The target is the acylphosphatase-like domain-containing protein from Niabella.

Target sequence: MITIEISIKGAPVHAAILEQLEQKARELSITGTLTRNSDGTSVLLSSGTEADVTNYVNWFENLSRQQGFRPEVKNIAFKAFYKFSVS

Starting nanobody sequence, numbered sequentially along the chain: QVQLQESGGGLVMTGGSLRLSCAVSGRTDSINIVAWFRQAPGKEREFVSGMLWSYELTYSADSVKDRFTISRDKTKNTVYLQMNSLKPEDTAVYYCAAAEYDDDPSTPIEEQKYYWGQGTQVTVSS

Computed backbone of the complex, before any changes:
Amino acid sequence: MITIEISIKGAPVHAAILEQLEQKARELSITGTLTRNSDGTSVLLSSGTEADVTNYVNWFENLSRQQGFRPEVKNIAFKAFYKFSVS
Amino acid sequence: QVQLQESGGGLVMTGGSLRLSCAVSGRTDSINIVAWFRQAPGKEREFVSGMLWSYELTYSADSVKDRFTISRDKTKNTVYLQMNSLKPEDTAVYYCAAAEYDDDPSTPIEEQKYYWGQGTQVTVSS
Repeated sequence: MITIEISIKGAPVHAAILEQLEQKARELSITGTLTRNSDGTSVLLSSGTEADVTNYVNWFENLSRQQGFRPEVKNIAFKAFYKFSVS
Repeated sequence: QVQLQESGGGLVMTGGSLRLSCAVSGRTDSINIVAWFRQAPGKEREFVSGMLWSYELTYSADSVKDRFTISRDKTKNTVYLQMNSLKPEDTAVYYCAAAEYDDDPSTPIEEQKYYWGQGTQVTVSS
């Protein structure tokens, strides 16, 4: 089990993109949070198996190129979540 | 346009170790994933281990995840597969593979469209 922190800059994360993030997280058994800040940045925390998180991050990288996001990705200490939540 | 050259295969005894190398050349700025696959005689090619190129985020198939490690040397554009505690079941041709970014990214890493190297033989004897 691992946790990856993704800092999203460059463009806002709109409602349709939030739905895609949630649906893909459910598909890959990803738990975590997406927090949207008032300055237009967002922080995505993703927890799961190495395989599931790696596939989620790969999917997100390709989405980011389409949306103009500038993601910064780092491993952090594992953090358990009950579900994937948006705030 | 992307070229992959494997090396480091050979004959090794059960319980031994071997390190495979893959030199990645050509147009590497579009590479998203580098992975190792293997194909044993009479079997389908199967995923072994993969790496997201930009983040060095990795995972391996369950059958090898405690014994095999993928890594890279950014200074040489070289990817490695360290294989420890080798078993006769690991005997196969090992292929290095690379995938470019995809505009419609729903495909799992092991099912991406890869450019393939020529392969290197690994034989594990009893």

All structures here were modelled, so every effect on binding is a prediction rather than a measurement.

The first round made Asp103Arg + Pro105Asn in the nanobody's CDR3 loop, and predicted affinity was lower. The backbone of Asp103 had hydrogen-bonded to target Gln66, while Pro105 had rested against target Trp59 and Asn62. The variant could not be placed reliably on the target. Losing proline's rigidity or reversing a charge may have unsettled the loop, and the starting design remained the baseline.

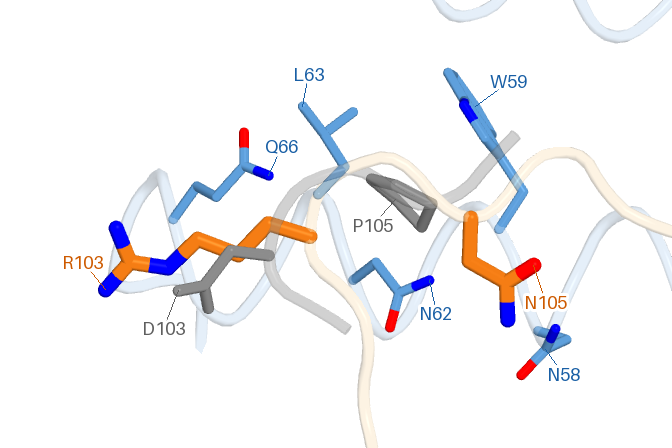
Asp103Arg + Pro105Asn near target Trp59, Asn62 and Gln66, with old side chains in gray, new ones in orange and target residues in blue. The close-ups each come from a single predicted structure, whose polar contacts are dashed; the discussion ignores those that don't recur across predictions.

With Tyr55Phe + Ile109Pro, the modelled interaction got weaker. In CDR2, Phe55 kept tyrosine's packing against target Val57, Glu61 and Val73 and added Pro71, but gave up a hydrogen bond to Glu61. In CDR3, Ile109 had lain across target Thr54, Asn55 and Asn58, with a backbone hydrogen bond to Asn55. Proline, which has no backbone NH to donate, kept only the Asn55 packing. The pair was dropped.

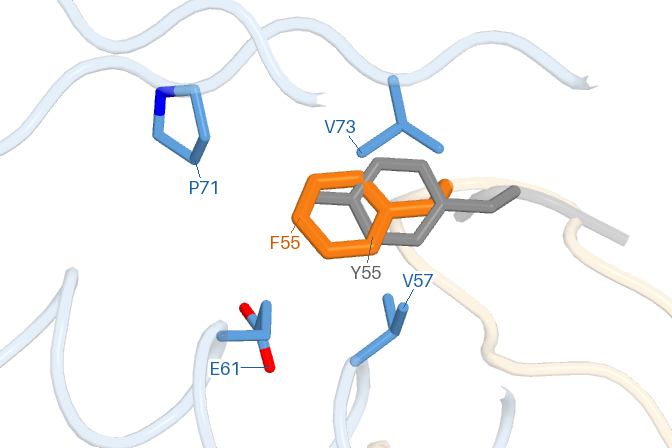
Tyr55Phe beside target Val57, Glu61, Pro71 and Val73.

Tyr55His + Tyr101Arg was strongly disfavored by the calculation. The nanobody's Tyr101 had leaned on target Glu61 and Arg65, so both changes replaced rings next to Glu61. No dependable model of the complex emerged. Histidine may have covered the target's valines poorly, and arginine may have been repelled by Arg65, but the effects could not be separated.

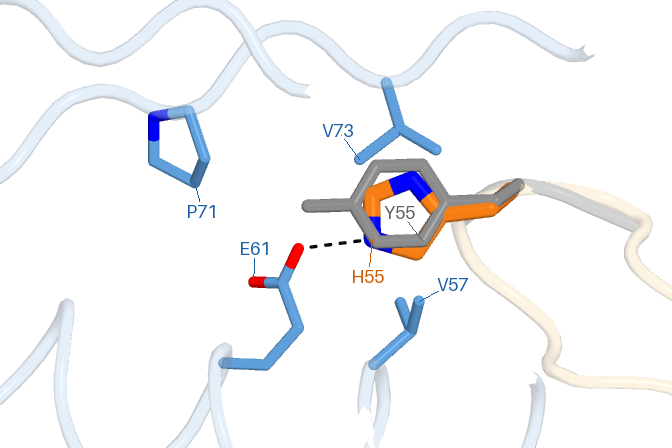
Tyr55His with target Val57, Glu61, Pro71 and Val73.

Next came Tyr101Asn + Ile109Phe, predicted to be very harmful. One change removed the ring lying against target Glu61 and Arg65, and the other put a bulkier group where isoleucine had fitted along the target helix. Either could have spoiled the fit, though the variant's position was too uncertain to show new contacts.

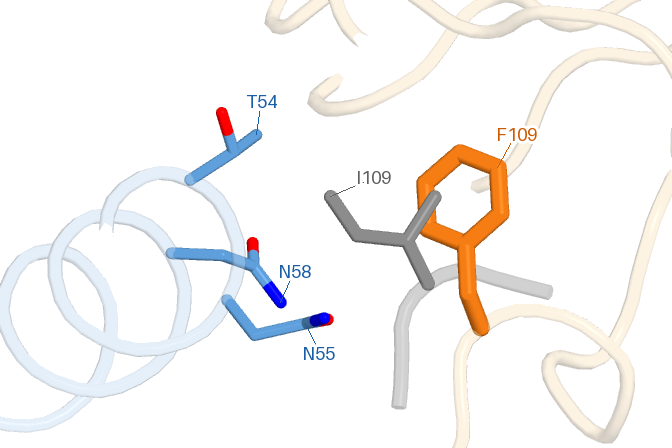
Ile109Phe near target Thr54, Asn55 and Asn58, with the variant overlaid on the earlier design's pose.

Ser54Arg + Tyr55Phe gave higher predicted affinity and became the baseline. Ser54 had made no consistent contact, whereas Arg54 formed a salt bridge with target Glu61 and a hydrogen bond to the backbone of target Pro71. Arginine's long, positively charged side chain can reach acceptors that serine cannot. Phe55 again exchanged the hydrogen bond to Glu61 for packing against Pro71.

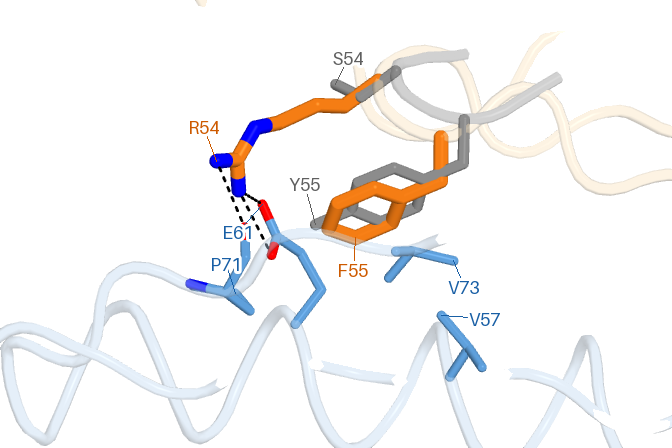
Ser54Arg + Tyr55Phe among target Val57, Glu61, Pro71 and Val73.

The single change Ile109Asn had a negative predicted effect. Isoleucine's packing against target Thr54 and Asn55 and its backbone hydrogen bond disappeared, and asparagine found no lasting partner. The nanobody shifted, taking its Tyr59 off target Ala51 and its Pro105 off target Trp59, and bringing its Arg54 near the similarly charged target Arg65. This suggested that Ile109 helped seat the whole binder.

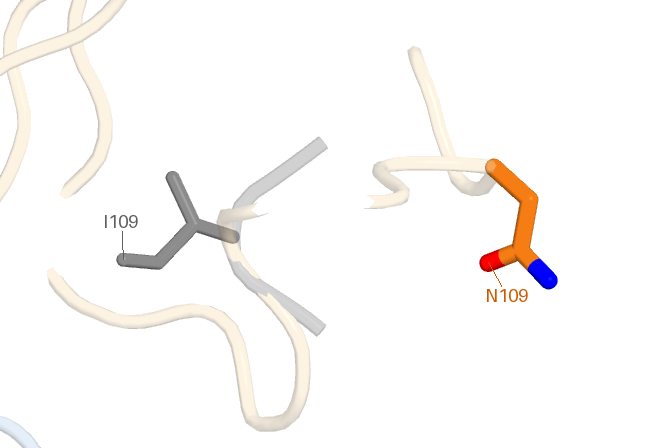
Ile109Asn, with the old binder overlaid on the new pose and no target residue near enough to draw.

The reversion Phe55Tyr was predicted to be harmless, but offered no gain and was not kept. The hydrogen bond to target Glu61 returned as packing against target Pro71 went. Since the two rings performed alike here, the earlier gain from Ser54Arg + Tyr55Phe probably came from the arginine, and the loss from Tyr55Phe + Ile109Pro probably came from the proline.

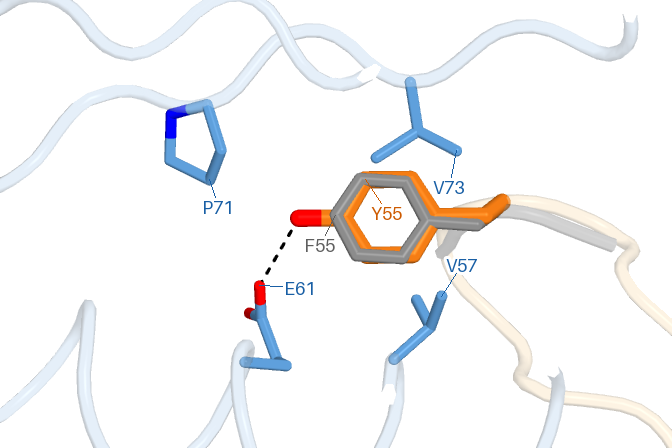
Phe55Tyr next to target Val57, Glu61, Pro71 and Val73.

Gln112Arg, in CDR3, made the modelled interaction much stronger and was carried forward. Both glutamine and arginine only grazed target Asn58. Elsewhere, the nanobody's Tyr59 gained a hydrogen bond to target Asn55, while Arg54 lost its salt bridge and Ile109 lost its packing against target Thr54. These mixed contacts did not explain so large a gain.

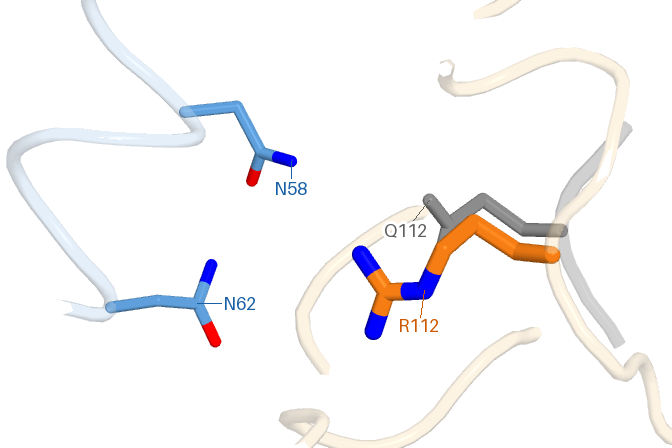
Gln112Arg near target Asn58 and Asn62.

For Asp103Leu + Arg112His, predicted affinity was much lower. Asp103 had only brushed target Gln66 in this baseline, and leucine made no regular contact. His112, like arginine, stayed at the fringe of target Asn58. However, target Asn55 lost both its hydrogen bond with Tyr59 and its packing with Ile109, so the damage may have been indirect.

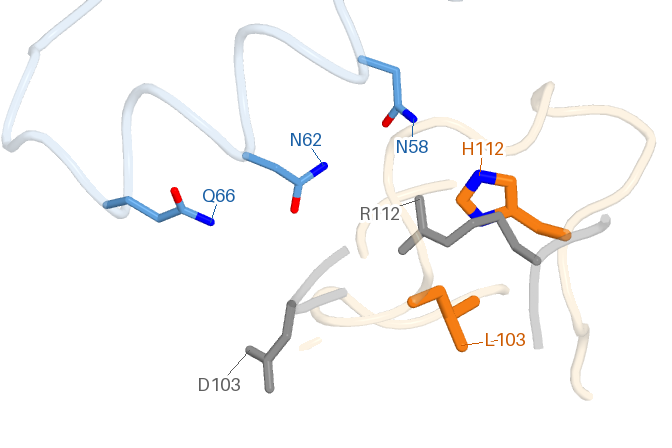
Asp103Leu + Arg112His with target Asn58, Asn62 and Gln66.

Tyr101Phe + Pro108Ser was predicted to be helpful, and both changes entered the baseline. Phe101 still lay against target Glu61 and Arg65, without the hydrogen bond that tyrosine had by then made to Glu61. Position 108 remained marginal to target Asn55. The nanobody gained packing from Ile33 to target Asn58 and from Ile109 to target Thr54 and Asn58, although its Ser106 lost a hydrogen bond to target Lys24. A snugger fit along the helix was a plausible cause, but neither change was tested alone.

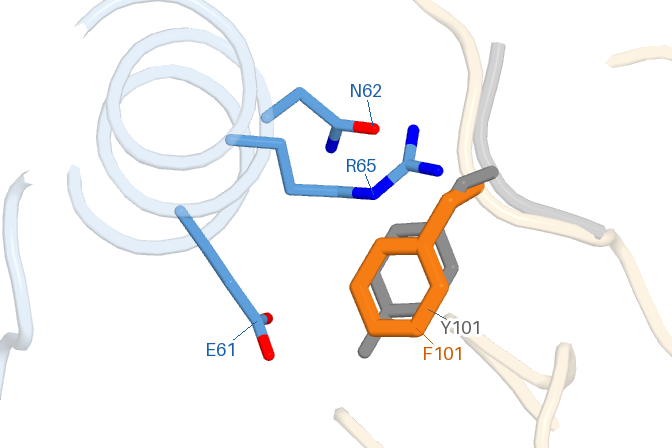
Tyr101Phe beside target Glu61, Asn62 and Arg65.

Phe55Leu was disfavored by the calculation. Leucine held on to target Glu61 and Val73 but no longer reached Val57 or Pro71, and the nanobody's neighboring Arg54 lost its hydrogen bond to Pro71. Hydrophobic character alone seemed insufficient for a patch that a broad, six-membered ring could span.

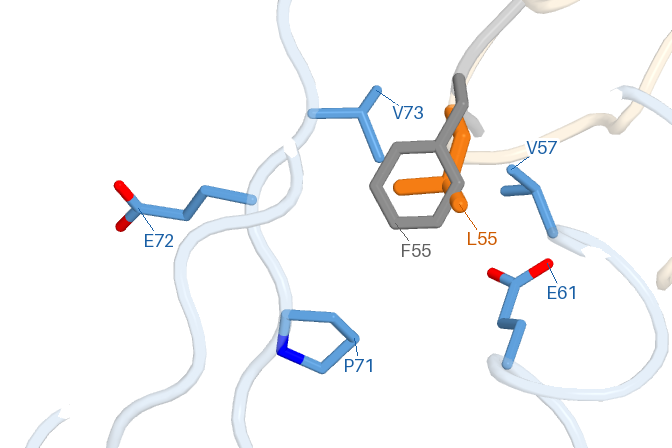
Phe55Leu facing target Val57, Glu61, Pro71 and Val73.

The predicted effect of Asp102Tyr + Asp103Glu was strongly negative. The aspartates had hydrogen-bonded through their backbones, Asp102 to target Asn62 and Asp103 to target Gln66. No trustworthy arrangement was found for the variant. Side chains can influence backbone contacts by changing a loop's preferred shape, which may have happened here.

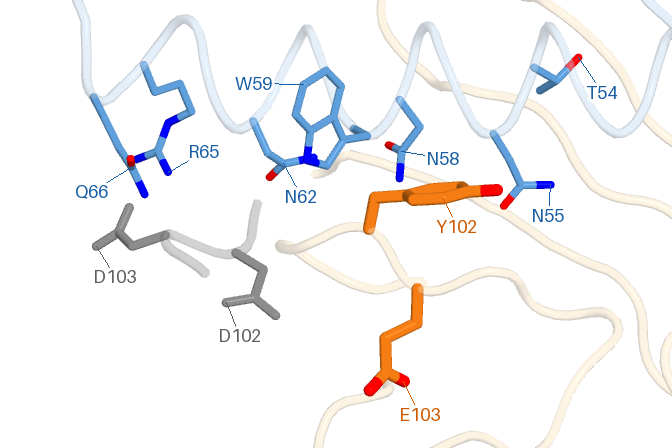
Asp102Tyr + Asp103Glu near target Asn62, Arg65 and Gln66, with the variant superimposed on the earlier design's pose.

Asp102Glu + Pro105Val left predicted affinity about the same, and the baseline stood. Glu102 preserved the backbone hydrogen bond to target Asn62, an interaction that needs no particular side-chain group. Val105 packed against Asn62 but lost proline's contact with target Trp59, which appeared dispensable in this combination.

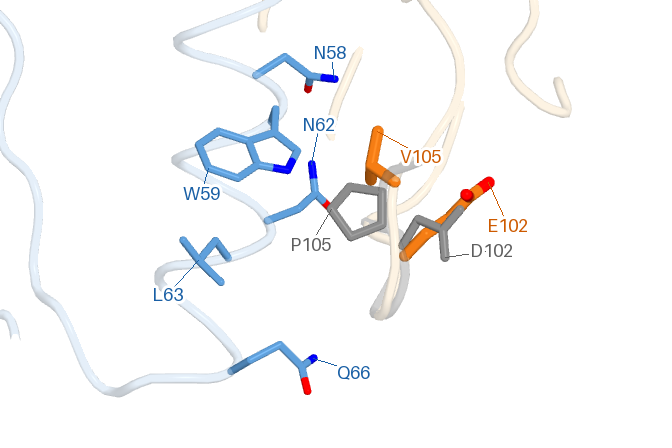
Asp102Glu + Pro105Val alongside target Trp59, Asn62 and Gln66.

After Leu52Ala + Tyr59Trp, the modelled interaction got much weaker. In CDR2, Leu52 had covered target Thr54, Val57 and Asn58, while Tyr59 had covered target Glu50, Ala51 and Thr54 and hydrogen-bonded to Asn55. The variant had no well-defined placement. Alanine could have left a cavity, and tryptophan could have crowded the helix while lacking tyrosine's hydroxyl.

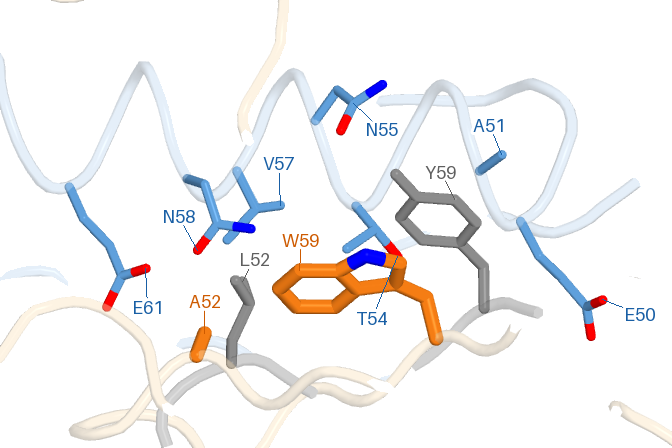
Leu52Ala + Tyr59Trp along target Glu50, Ala51, Thr54, Asn55, Val57 and Asn58.

Arg54Lys + Asp102Leu had a neutral predicted effect and was not adopted. Lys54 only skimmed target Glu61 and Pro71, without arginine's hydrogen bond, while Leu102 maintained the backbone bond to target Asn62. A long, positive side chain at nanobody position 54 may therefore have mattered more than that particular bond, and position 102 seemed not to need a charge.

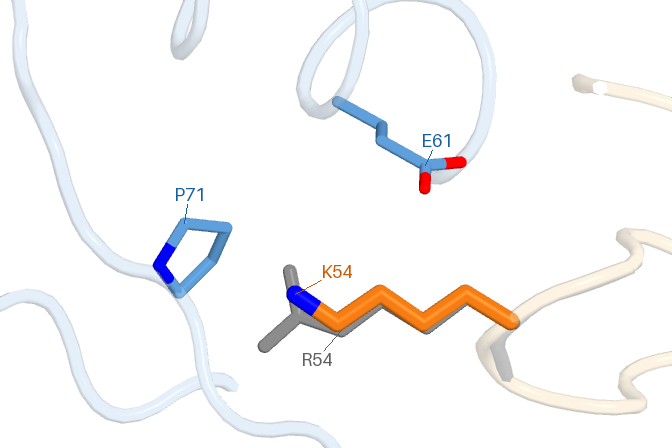
Arg54Lys near target Glu61 and Pro71.

Phe101Gln + Ile109Tyr was predicted to be very harmful. The changes removed the ring against target Glu61 and Arg65 and enlarged the side chain over target Thr54, Asn55 and Asn58. New contacts could not be assigned with confidence. As with Tyr101Asn + Ile109Phe, a polar residue at 101 came with an aromatic one at 109, leaving their shares of the loss unresolved.

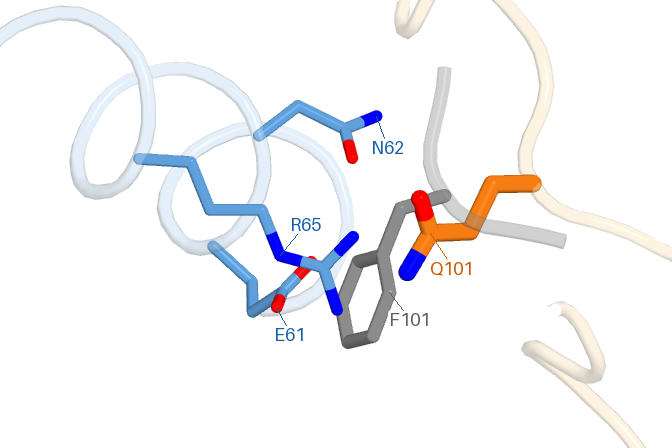
Phe101Gln with target Glu61, Asn62 and Arg65.

With Phe101Ser + Asp104Ser, predicted affinity was far lower. Ser101 kept just a glancing contact with target Arg65, and position 104 went from no stable contact to brushing target Asn62. In CDR1, Asn32 lost its hydrogen bonds to target Asn58 and Asn62, and Ile33 left Asn58, although the nanobody's Asp102 gained a backbone bond to Arg65. The ring may have supported this neighboring network, but Asp104Ser could also have contributed.

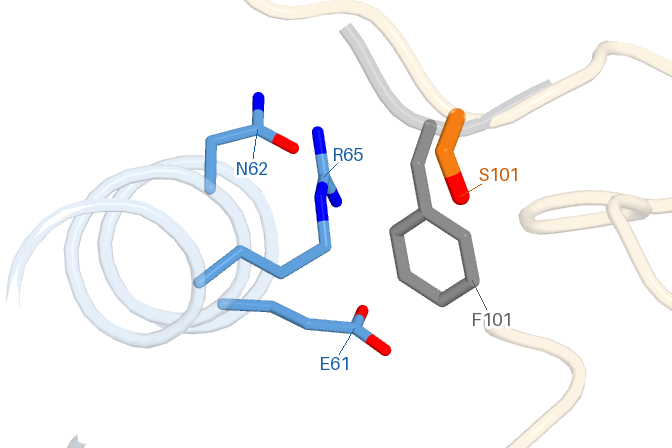
Phe101Ser next to target Glu61, Asn62 and Arg65.

Phe55Met + Ser106Glu was heavily disfavored by the calculation. Methionine reached the same target residues as phenylalanine. Glu106 turned serine's faint contact with target Lys24 into a salt bridge, but also approached the negative target Glu27. Meanwhile, the nanobody's Arg54 lost its bond to target Pro71 and sat near target Arg65. Repulsion between like charges, or methionine's flexibility, may have outweighed the new salt bridge.

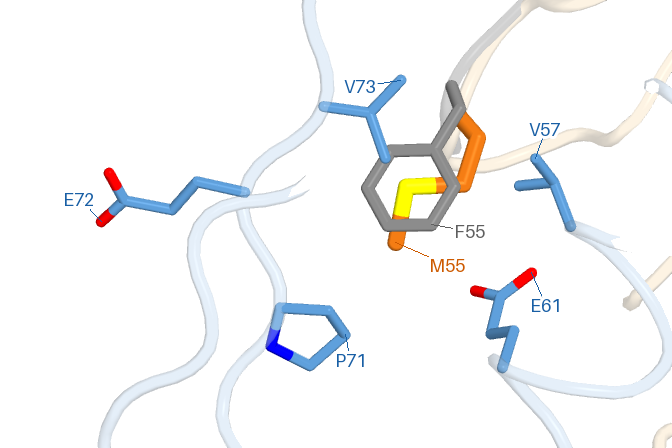
Phe55Met among target Val57, Glu61, Pro71 and Val73.

Thr58Ile + Arg112Phe had a large negative predicted effect. The nanobody's Thr58 had only lightly contacted target Glu50 and Thr54, as Arg112 had target Asn58 and Asn62, and the variant could not be positioned convincingly. Such slight contacts did not account for the result, though it was consistent with the earlier benefit of Arg112.

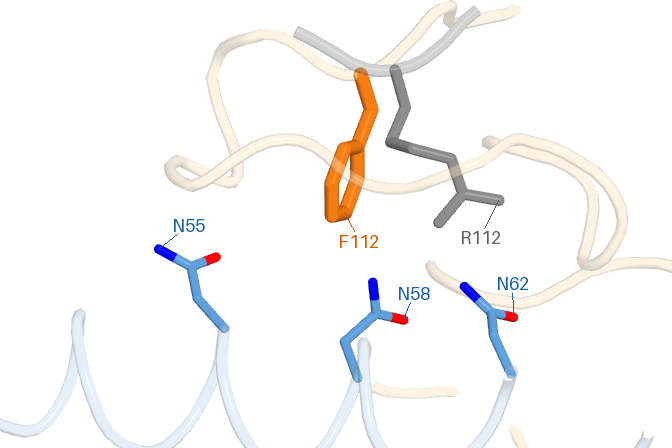
Arg112Phe near target Asn55, Asn58 and Asn62.

The best design overall carried Ser54Arg + Tyr55Phe + Tyr101Phe + Pro108Ser + Gln112Arg. Its interface was modelled with confidence, and its predicted affinity was much higher than that of the starting nanobody.

Final sequence: QVQLQESGGGLVMTGGSLRLSCAVSGRTDSINIVAWFRQAPGKEREFVSGMLWRFELTYSADSVKDRFTISRDKTKNTVYLQMNSLKPEDTAVYYCAAAEFDDDPSTSIEERKYYWGQGTQVTVSS

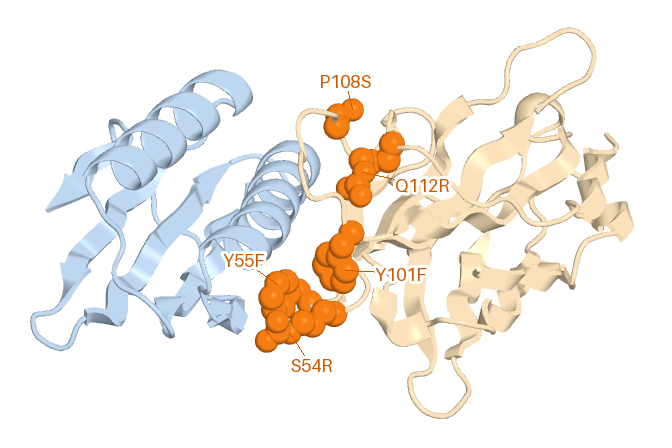
The whole final complex, with the target in pale blue, the nanobody in pale orange and side chains that differ from the start as orange spheres.

Taken together, the predictions favored a binder that covered the target helix from Glu50 to Gln66 and the adjoining strand residues Ile4, Pro71 and Val73. On the nanobody, Leu52, Phe55, Leu57 and Tyr59 supplied the CDR2 packing, joined by Ile33 in CDR1 and by Phe101, Pro105 and Ile109 in CDR3. Hydrogen bonds came from Asn32, Arg54, Tyr59 and the backbone at 102, 103 and 109.

The preferred nanobody side chains were phenylalanine or tyrosine at 55, a similar ring at 101 (best as phenylalanine together with Ser108), and the branched, hydrophobic isoleucine at 109. Arginine or lysine suited 54, and arginine was strongly favored at 112 despite little direct contact. In paired changes, 102 tolerated glutamate or leucine and 105 tolerated valine.

The calculations argued directly against leucine at 55 and asparagine at 109. With less certainty, because the changes came in pairs, they also argued against polar, nonaromatic residues at 101, proline or aromatics at 109, replacing Asp103 or Arg112, shrinking Leu52 while enlarging Tyr59, and combining methionine at 55 with an acidic side chain near target Glu27.